Target, a zinc-ribbon 15 domain-containing protein from Roseobacteraceae: MSENKDEQDGHSKDYSKRVPLERGVELSNFLNERAGGQENDTCPVCNDSRNVVLDTEYAIPIGQTEPLIGLGGYAPAYATACVNCGYMRFFSKNMLDKLLADSKKSDDSKVVD

Starting minibinder, 68 residues: MSEEELIKKFLELQEKYKKGEYSSQSINLLAYIAEKYREAGYSKEMYRLMRRFLKKNFGPFFPGFFNQ

Modelled complex:
């Protein structure tokens, strides 16, 4: 009965592989801050500073020396793409999640003083 | 956020885009605001306009949002 009739909800059902849009905003801000400001978070190819966090996770195959069977491990990654040239950068999801969480914990501790 | 606040913020960011004054954060924020607008159950016609603008200008950046 509560099925949405909105066409924008059509066939994109696999949210388990999405980066939530709120997380994308948070990551964009974090990466800019770690670069020392947006003007310093630049595309390595064209130097444009407008690098957008994509709303999908990527899975990087961990270095296998055996024939590919699809049974090896994967490292989850976030990605950004340059609005000017399309160059993609990949970041360790596990590391960024930890760094972002540590940043929030440090900020909370400093507010007391 | 109220319907009016979400529309106002979306239009402000959209205007910056049209002027070439946008940032990576503003693009990610545009998509986020559109999703919040839809989740709140506000005007479907306004949401379609937000979604159309996003797909036309930034569709490749949000394959999860637009992927069918």
């Amino acid at each position: 009965m509560s099925e949405n009739k909105d066409e924008q909800d059509g066939h994109s059902k696999d949210y388990s592989k999405r980066v939530p849009l709120e997380r994308g905003v948070e990551l964009s801000n974090f990466l800019n801050e770690r670069a020392g400001g947006q003007e310093n978070d630049t595309c390595p190819v064209c130097n444009d500073s407008r690098n957008v966090v994509l709303d999908t996770e990527y899975a990087i195959p961990i270095g296998q020396t055996e024939p590919l069977i699809g049974l090896g491990g994967y490292a989850p990654a976030y990605a950004t793409a340059c609005v000017n040239c399309g160059y993609m950068r990949f970041f360790s999801k596990n590391m960024l999640d930890k760094l972002l969480a540590d940043s929030k914990k440090s900020d909370d501790s400093k507010v007391v003083d | 956020m109220s319907e009016e606040e979400l529309i106002k913020k979306f239009l402000e960011l959209q205007e910056k885009y049209k002027k070439g004054e946008y940032s990576s954060q503003s693009i990610n924020l545009l998509a986020y605001i559109a999703e919040k607008y839809r989740e709140a159950g506000y005007s479907k016609e306004m949401y379609r306009l937000m979604r159309r603008f996003l797909k036309k200008n930034f569709g490749p950046f949000f394959p999860g949002f637009f992927n069918q």

The site combines a target helix carrying Leu21, Val25, Ser28 and Asn29 with the strand and loops from target Arg50 to Thr56. Binder helix 2 lies against the target helix, and binder Asn28 reaches across to hydrogen-bond with the backbone of target Val53. Binder Phe61 covers a largely nonpolar patch around target Val52, Leu54 and Val83, while the backbone of binder helix 4 engages target Asp55.

Every structure and binding outcome here is a computational prediction, not a measurement. Each mutant is compared with the parent sequence, the best design so far. Residues belong to the binder unless marked as the target's.

## Mutant 1

Phe65Ile is predicted to be tolerated, with no clear gain, so the parent sequence stays. Both residues touch target Leu21 from helix 4 and make a backbone hydrogen bond to target Asp55, suggesting that an aromatic ring is not essential here.

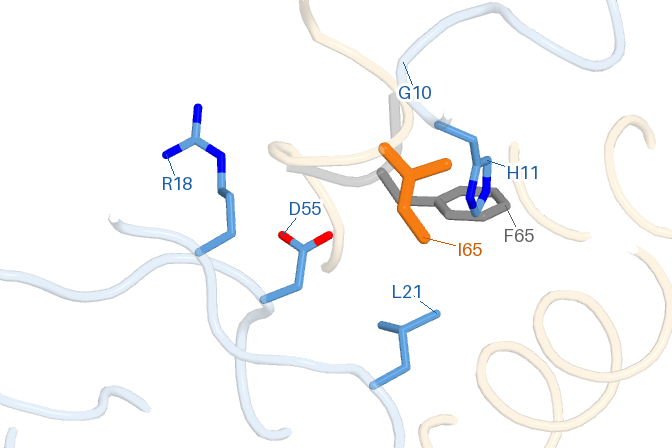
Phe65Ile, with the old side chain gray, the new one orange, and target residues including Arg18, Leu21 and Asp55 blue. These views use one predicted model apiece and draw its polar contacts as dashes; a bond that most other predictions lack is treated as absent in the text.

## Mutant 2

Asn28His/Phe62Trp/Pro63Ala gives a large predicted loss. No reliable bound arrangement emerges. In the parent sequence, Asn28 fits against target Gly24, Val25 and Val53, loop residue Phe62 against target Leu21, Val52 and Asp55, and Pro63 against target Thr56. The larger side chains at 28 and 62 may crowd these sites, but their effects cannot be separated.

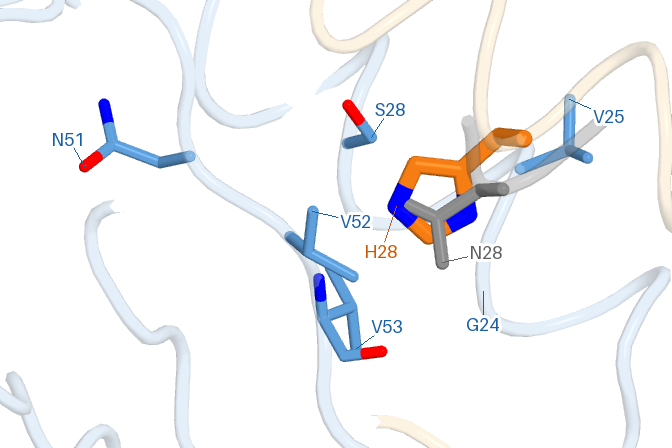
Asn28His near target Gly24, Val25, Ser28 and Val53.

## Mutant 3

With Tyr22Leu/Asn28Trp/Gln68Asn, predicted affinity falls sharply. The binder's placement becomes uncertain. Leucine lacks the hydroxyl with which loop residue Tyr22 can hydrogen-bond to target Arg50, and tryptophan may be too bulky for the space between the target's helix and strand. Terminal Gln68 has no stable contact to lose.

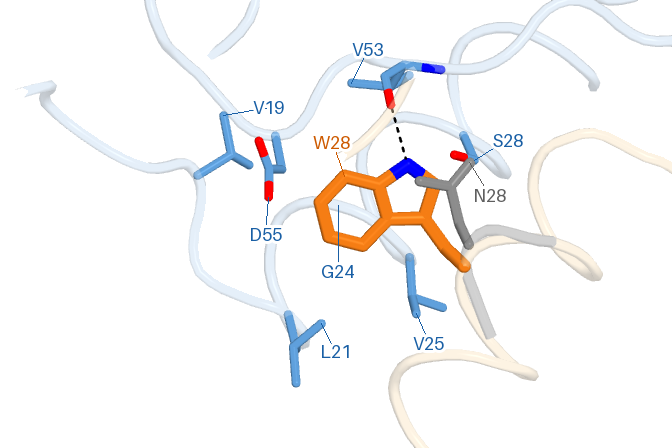
Asn28Trp among target Leu21, Gly24, Val25 and Val53.

## Mutant 4

Tyr37Phe/Ala40Gly/Pro63Ser brings a predicted gain and becomes the parent sequence. Positions 37 and 40 in helix 2 make no lasting target contact before or after. Position 63 trades packing against target Thr56 for a backbone hydrogen bond to target Asp55. Serine has the backbone NH that proline lacks, a plausible source of the gain, although this replacement is not tested alone.

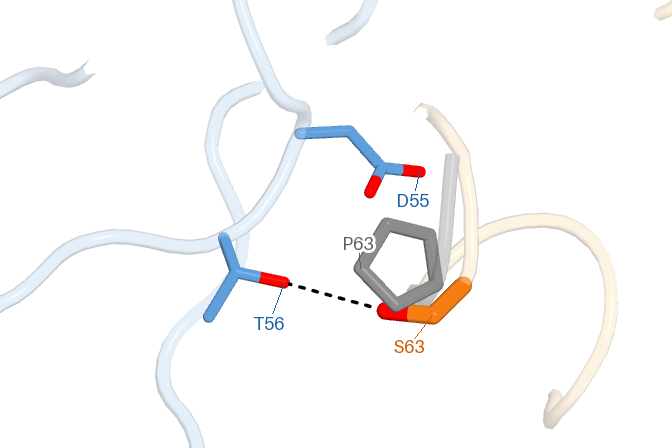
Pro63Ser beside target Asp55 and Thr56, with the old binder laid onto the new pose.

## Mutant 5

Predicted binding is much weaker for Ile27Met/Asn67Ser/Gln68Asp. The new contacts cannot be assigned. In the parent sequence, Ile27 rests on target Val52, whereas Asn67 and Gln68 only graze target Arg18. Losing isoleucine's compact, branched shape may matter, though the tail replacements could also contribute.

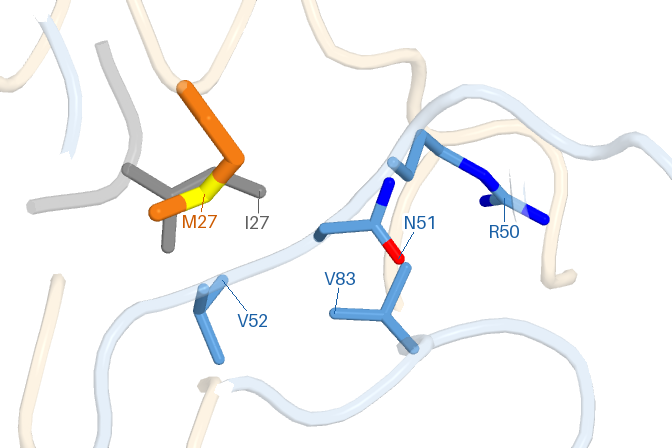
Ile27Met near target Arg50, Asn51, Val52 and Val83.

## Mutant 6

Gln25His/Phe62Leu/Ser63Asp is predicted to be damaging. His25 hydrogen-bonds to target Ser28 but lacks glutamine's bond to target Gln38. Leu62 gives up the packing on target Leu21 and Val52, and Asp63 loses the backbone bond to target Asp55, perhaps through repulsion between like charges. New hydrogen bonds from Ser23 to target Gln38 and from Ser24 to target Ser49 apparently do not compensate.

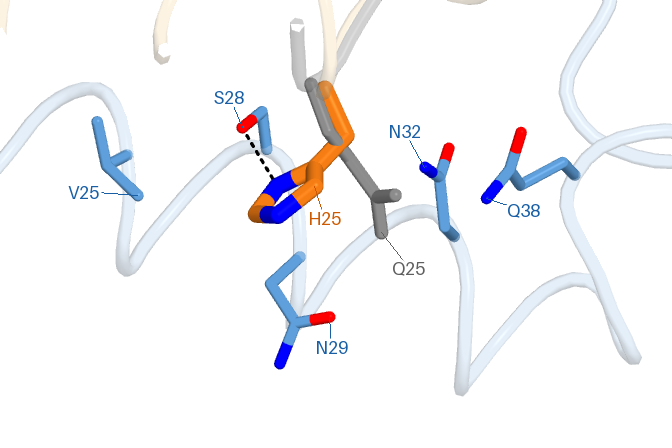
Gln25His facing target Ser28, Asn29, Asn32 and Gln38.

## Mutant 7

Gln25His/Asn28Gly/Leu29Phe causes a steep predicted loss. The model cannot settle on a complex. All three positions lie in helix 2: glycine removes the side chain that bonds to target Val53 and may loosen the helix, while phenylalanine adds bulk where Leu29 meets target Val25. His25 still allows a defined complex in mutant 6, so it is unlikely to be the whole cause.

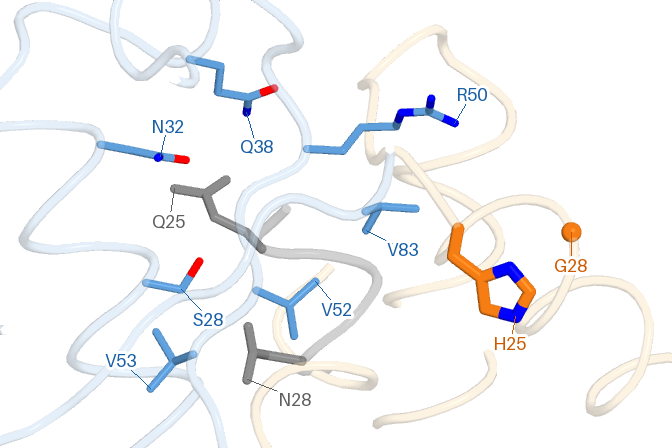
Gln25His and Asn28Gly laid onto the parent pose, near target Ser28, Asn32, Gln38 and Val53.

## Mutant 8

For Phe61Ile/Gly64Gln/Phe65Ile, predicted affinity falls a long way. The bound geometry is unresolved. Phe65Ile is tolerated alone in mutant 1, which points to the other replacements. Isoleucine may cover the patch around target Val83 poorly, and glutamine may distort the backbone through which Gly64 bonds to target Arg18 and Asp55.

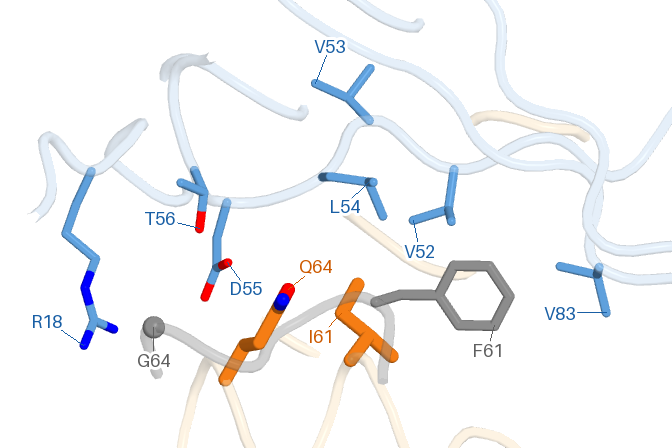
Phe61Ile and Gly64Gln with target Arg18, Val52, Leu54, Asp55 and Val83.

## Mutant 9

Gly59Glu is predicted to be advantageous and is carried forward. Neither residue at this helix 3 position contacts the target consistently, though elsewhere Ser23 gains a hydrogen bond to target Gln38. Replacing flexible glycine may steady the helix leading to Phe61, but local contacts do not explain the result.

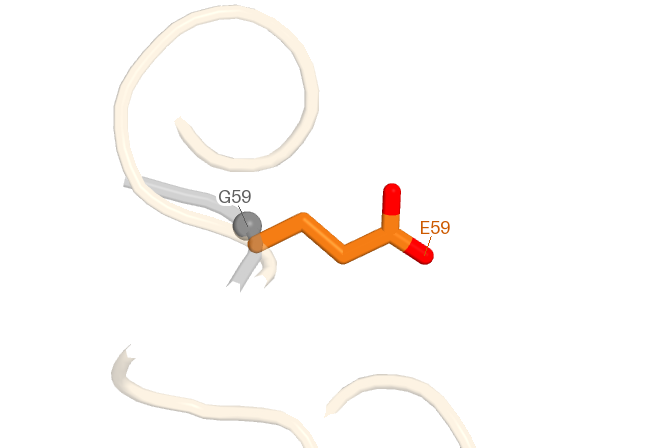
Gly59Glu, with no target residue close enough to be drawn.

## Mutant 10

Gln25Leu/Ser63Arg/Gly64Trp makes predicted binding far weaker. There is no dependable complex to inspect. Leucine cannot reproduce the side-chain hydrogen bonds from Gln25 to target Asn29 and Gln38. Arginine and tryptophan replace small residues whose backbones bond to target Asp55, and may obstruct that close approach.

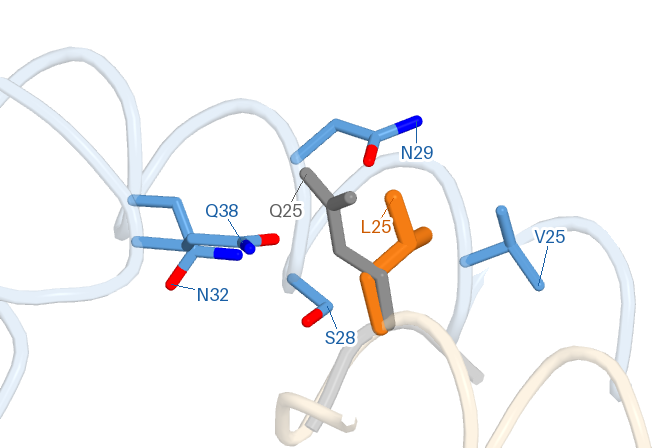
Gln25Leu beside target Ser28, Asn29, Asn32 and Gln38.

## Mutant 11

Predicted affinity rises with Glu21Lys/Ser43Pro/Phe61Met, which becomes the parent sequence. Flexible, nonpolar Met61 keeps the packing on target Val52, Leu54 and Val83 and the backbone bond with target Asp55, while releasing target Ala81 and Cys82. Loop positions 21 and 43 still make no persistent contact.

Elsewhere, Tyr17 now lies against target Arg50 and hydrogen-bonds to it. Ser24 exchanges its contacts with target Asn51 for a bond to target Asn32, and Ser23 loses its bond to target Gln38. No single replacement can be credited with the gain.

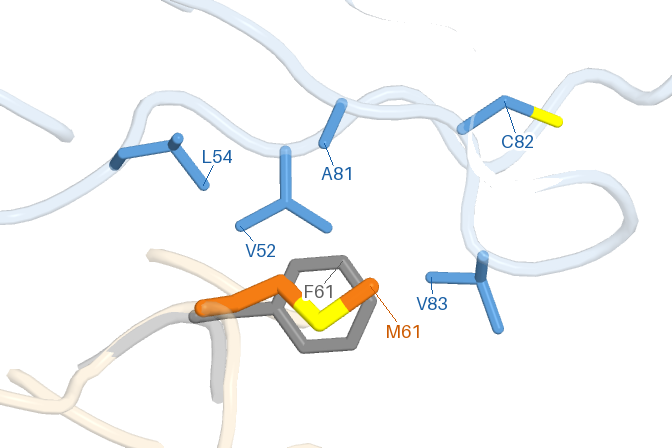
Phe61Met with target Val52, Leu54, Ala81, Cys82 and Val83.

## Mutant 12

Phe62Lys alone produces a large predicted loss. The binder can no longer be placed reliably. Phe62 spans target Leu21 and Val52, and a charged side chain probably suits this hydrophobic surface poorly, even with target Asp55 nearby.

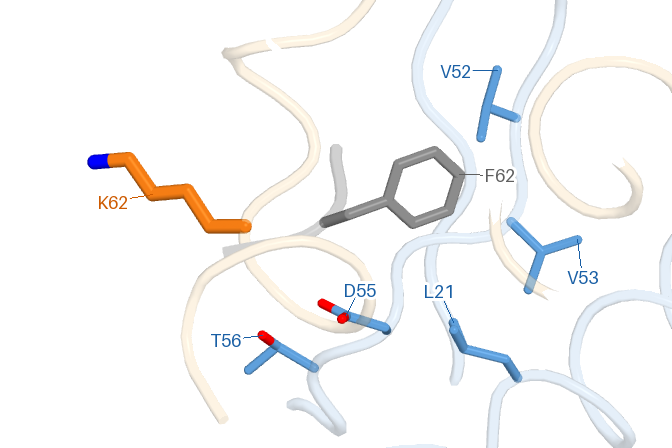
Phe62Lys laid onto the parent pose, near target Leu21, Val52 and Asp55.

## Mutant 13

Predicted binding is weaker with Tyr22Phe/Glu35Asp/Phe65Trp. Lacking the hydroxyl, Phe22 loses the hydrogen bond to target Arg50, and Tyr17 disengages from that residue too. The shorter Asp35 still touches target Leu21 but loses the salt bridge to target Arg18. Trp65 preserves the old contacts and Ser24 changes partners, so the lost arginine interactions are the likelier explanation.

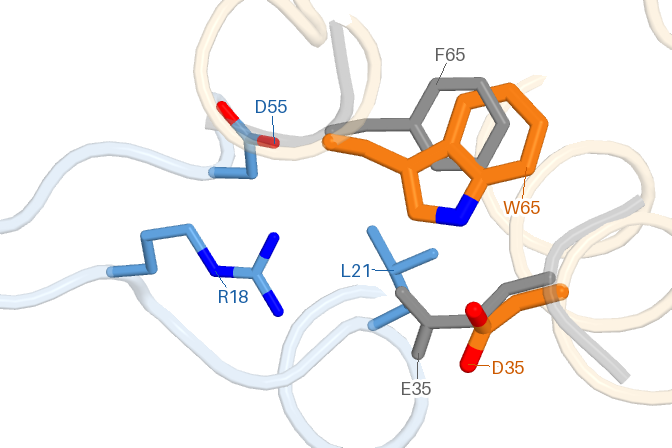
Phe65Trp and Glu35Asp near target Arg18, Leu21 and Asp55.

## Mutant 14

Asn28Leu/Ala31Pro/Gly64Glu is predicted to be severely damaging. No trustworthy arrangement is found, and each replacement offers a possible reason. Leucine's side chain cannot hydrogen-bond to target Val53, proline may kink helix 2 where it meets target Leu21, and glutamate puts negative charge beside target Asp55.

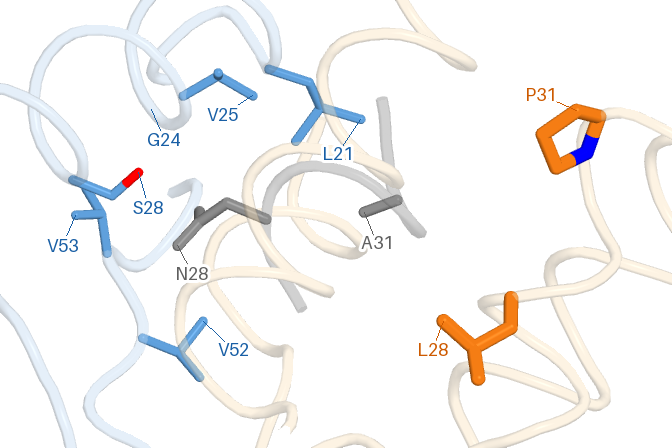
Asn28Leu and Ala31Pro laid onto the parent pose, with target Leu21, Gly24, Val25 and Val53.

## Mutant 15

A large predicted loss follows Gln25Ala/Met61Leu/Gln68Asn. Ala25 only brushes the target helix, and the hydrogen bonds to target Asn29 and Gln38 disappear. Leu61 retains target Val52, Leu54 and Asp55 but no longer reaches target Val83. Position 68 loses only a marginal contact with target Arg18, so shorter reach at 25 and 61 probably matters more.

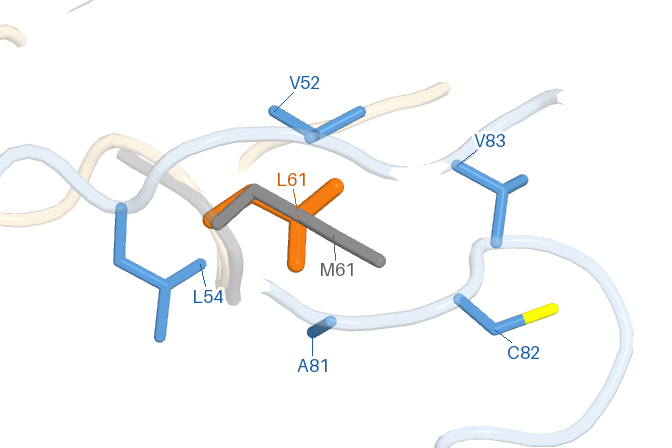
Met61Leu beside target Val52, Leu54 and Val83.

## Mutant 16

With Tyr17Gln/Ile27Trp/Phe65Gln, predicted affinity falls steeply. The complex is too uncertain to show new contacts. The glutamines remove rings that rest on target Arg50 and Leu21, while tryptophan may overfill the space Ile27 occupies against target Arg50 and Val52.

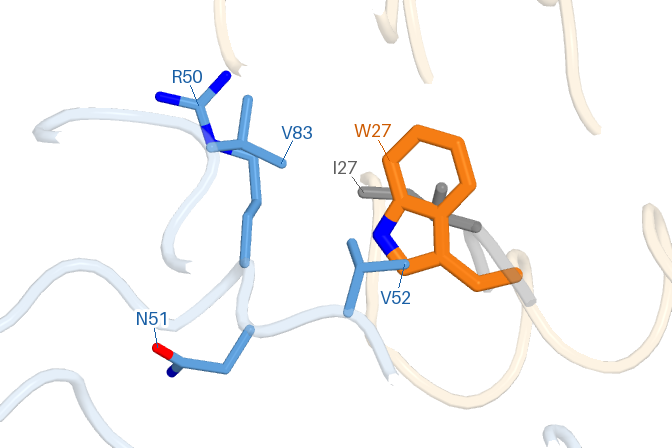
Ile27Trp laid onto the parent pose, near target Arg50, Asn51, Val52 and Val83.

## Mutant 17

Ser24Thr/Gln25Met/Glu35Phe leaves predicted binding much weaker. Thr24 keeps a hydrogen bond to target Asp41 and adds one to target Asn51, but loses those to target Asn32 and Gln38. Met25 touches the target helix without glutamine's hydrogen bonds. Phe35 forfeits the salt bridge to target Arg18, and Ala31 loses contact with target Leu21. Packing seems a poor substitute for these polar interactions.

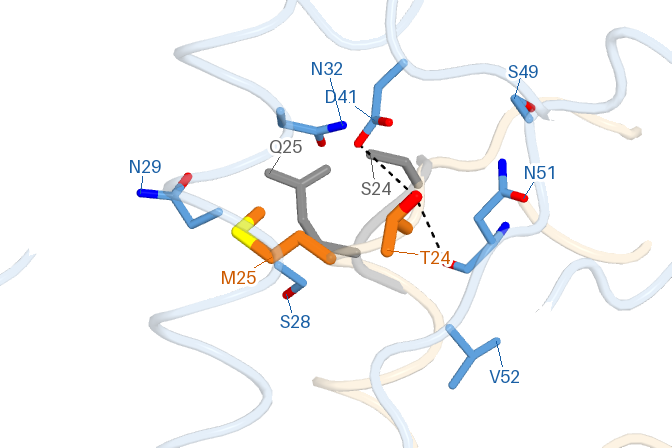
Ser24Thr and Gln25Met among target Ser28, Asn29, Asn32, Asp41 and Asn51.

## The best design

The best design overall is mutant 11: MSEEELIKKFLELQEKYKKGKYSSQSINLLAYIAEKFREGGYPKEMYRLMRRFLKKNFEPMFSGFFNQ

It carries Glu21Lys/Tyr37Phe/Ala40Gly/Ser43Pro/Gly59Glu/Phe61Met/Pro63Ser. Its predicted binding is far stronger than that of the starting design, and its interface is modelled with confidence.

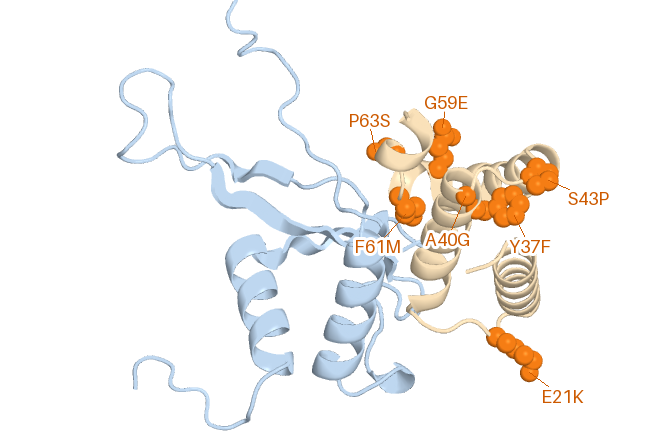
The final complex, with the target pale blue, the binder pale orange, and side chains that differ from the start as orange spheres.

## What this target wants

The predictions favor a hydrophobic centre over target Leu21, Val25, Val52, Leu54 and Val83, supplied by Ile27, Leu29, Ala31, Tyr32, Phe58, Met61, Phe62 and Phe65. The clearest evidence is at 62, where phenylalanine is strongly preferred to lysine. Position 61 appears to need a nonpolar side chain that reaches target Val83, as methionine and phenylalanine do, while 65 also accepts isoleucine.

Around this centre, the predictions favor specific polar partners: Tyr17 and Tyr22 for target Arg50, Ser24 and Gln25 for the region around target Gln38, Asn28 for the backbone of target Val53, and Glu35 for target Arg18. Small Ser63 and Gly64 let the backbone engage target Asp55. Away from the interface, glutamate is preferred to glycine at 59.

The models argue against added bulk at 27, 28 and 64, charged residues at 62 to 64, helix breakers along the binding face of helix 2, and nonpolar substitutes for the hydrogen-bonding side chains. Most of these cautions come from combined replacements, so they remain inferences for any one position.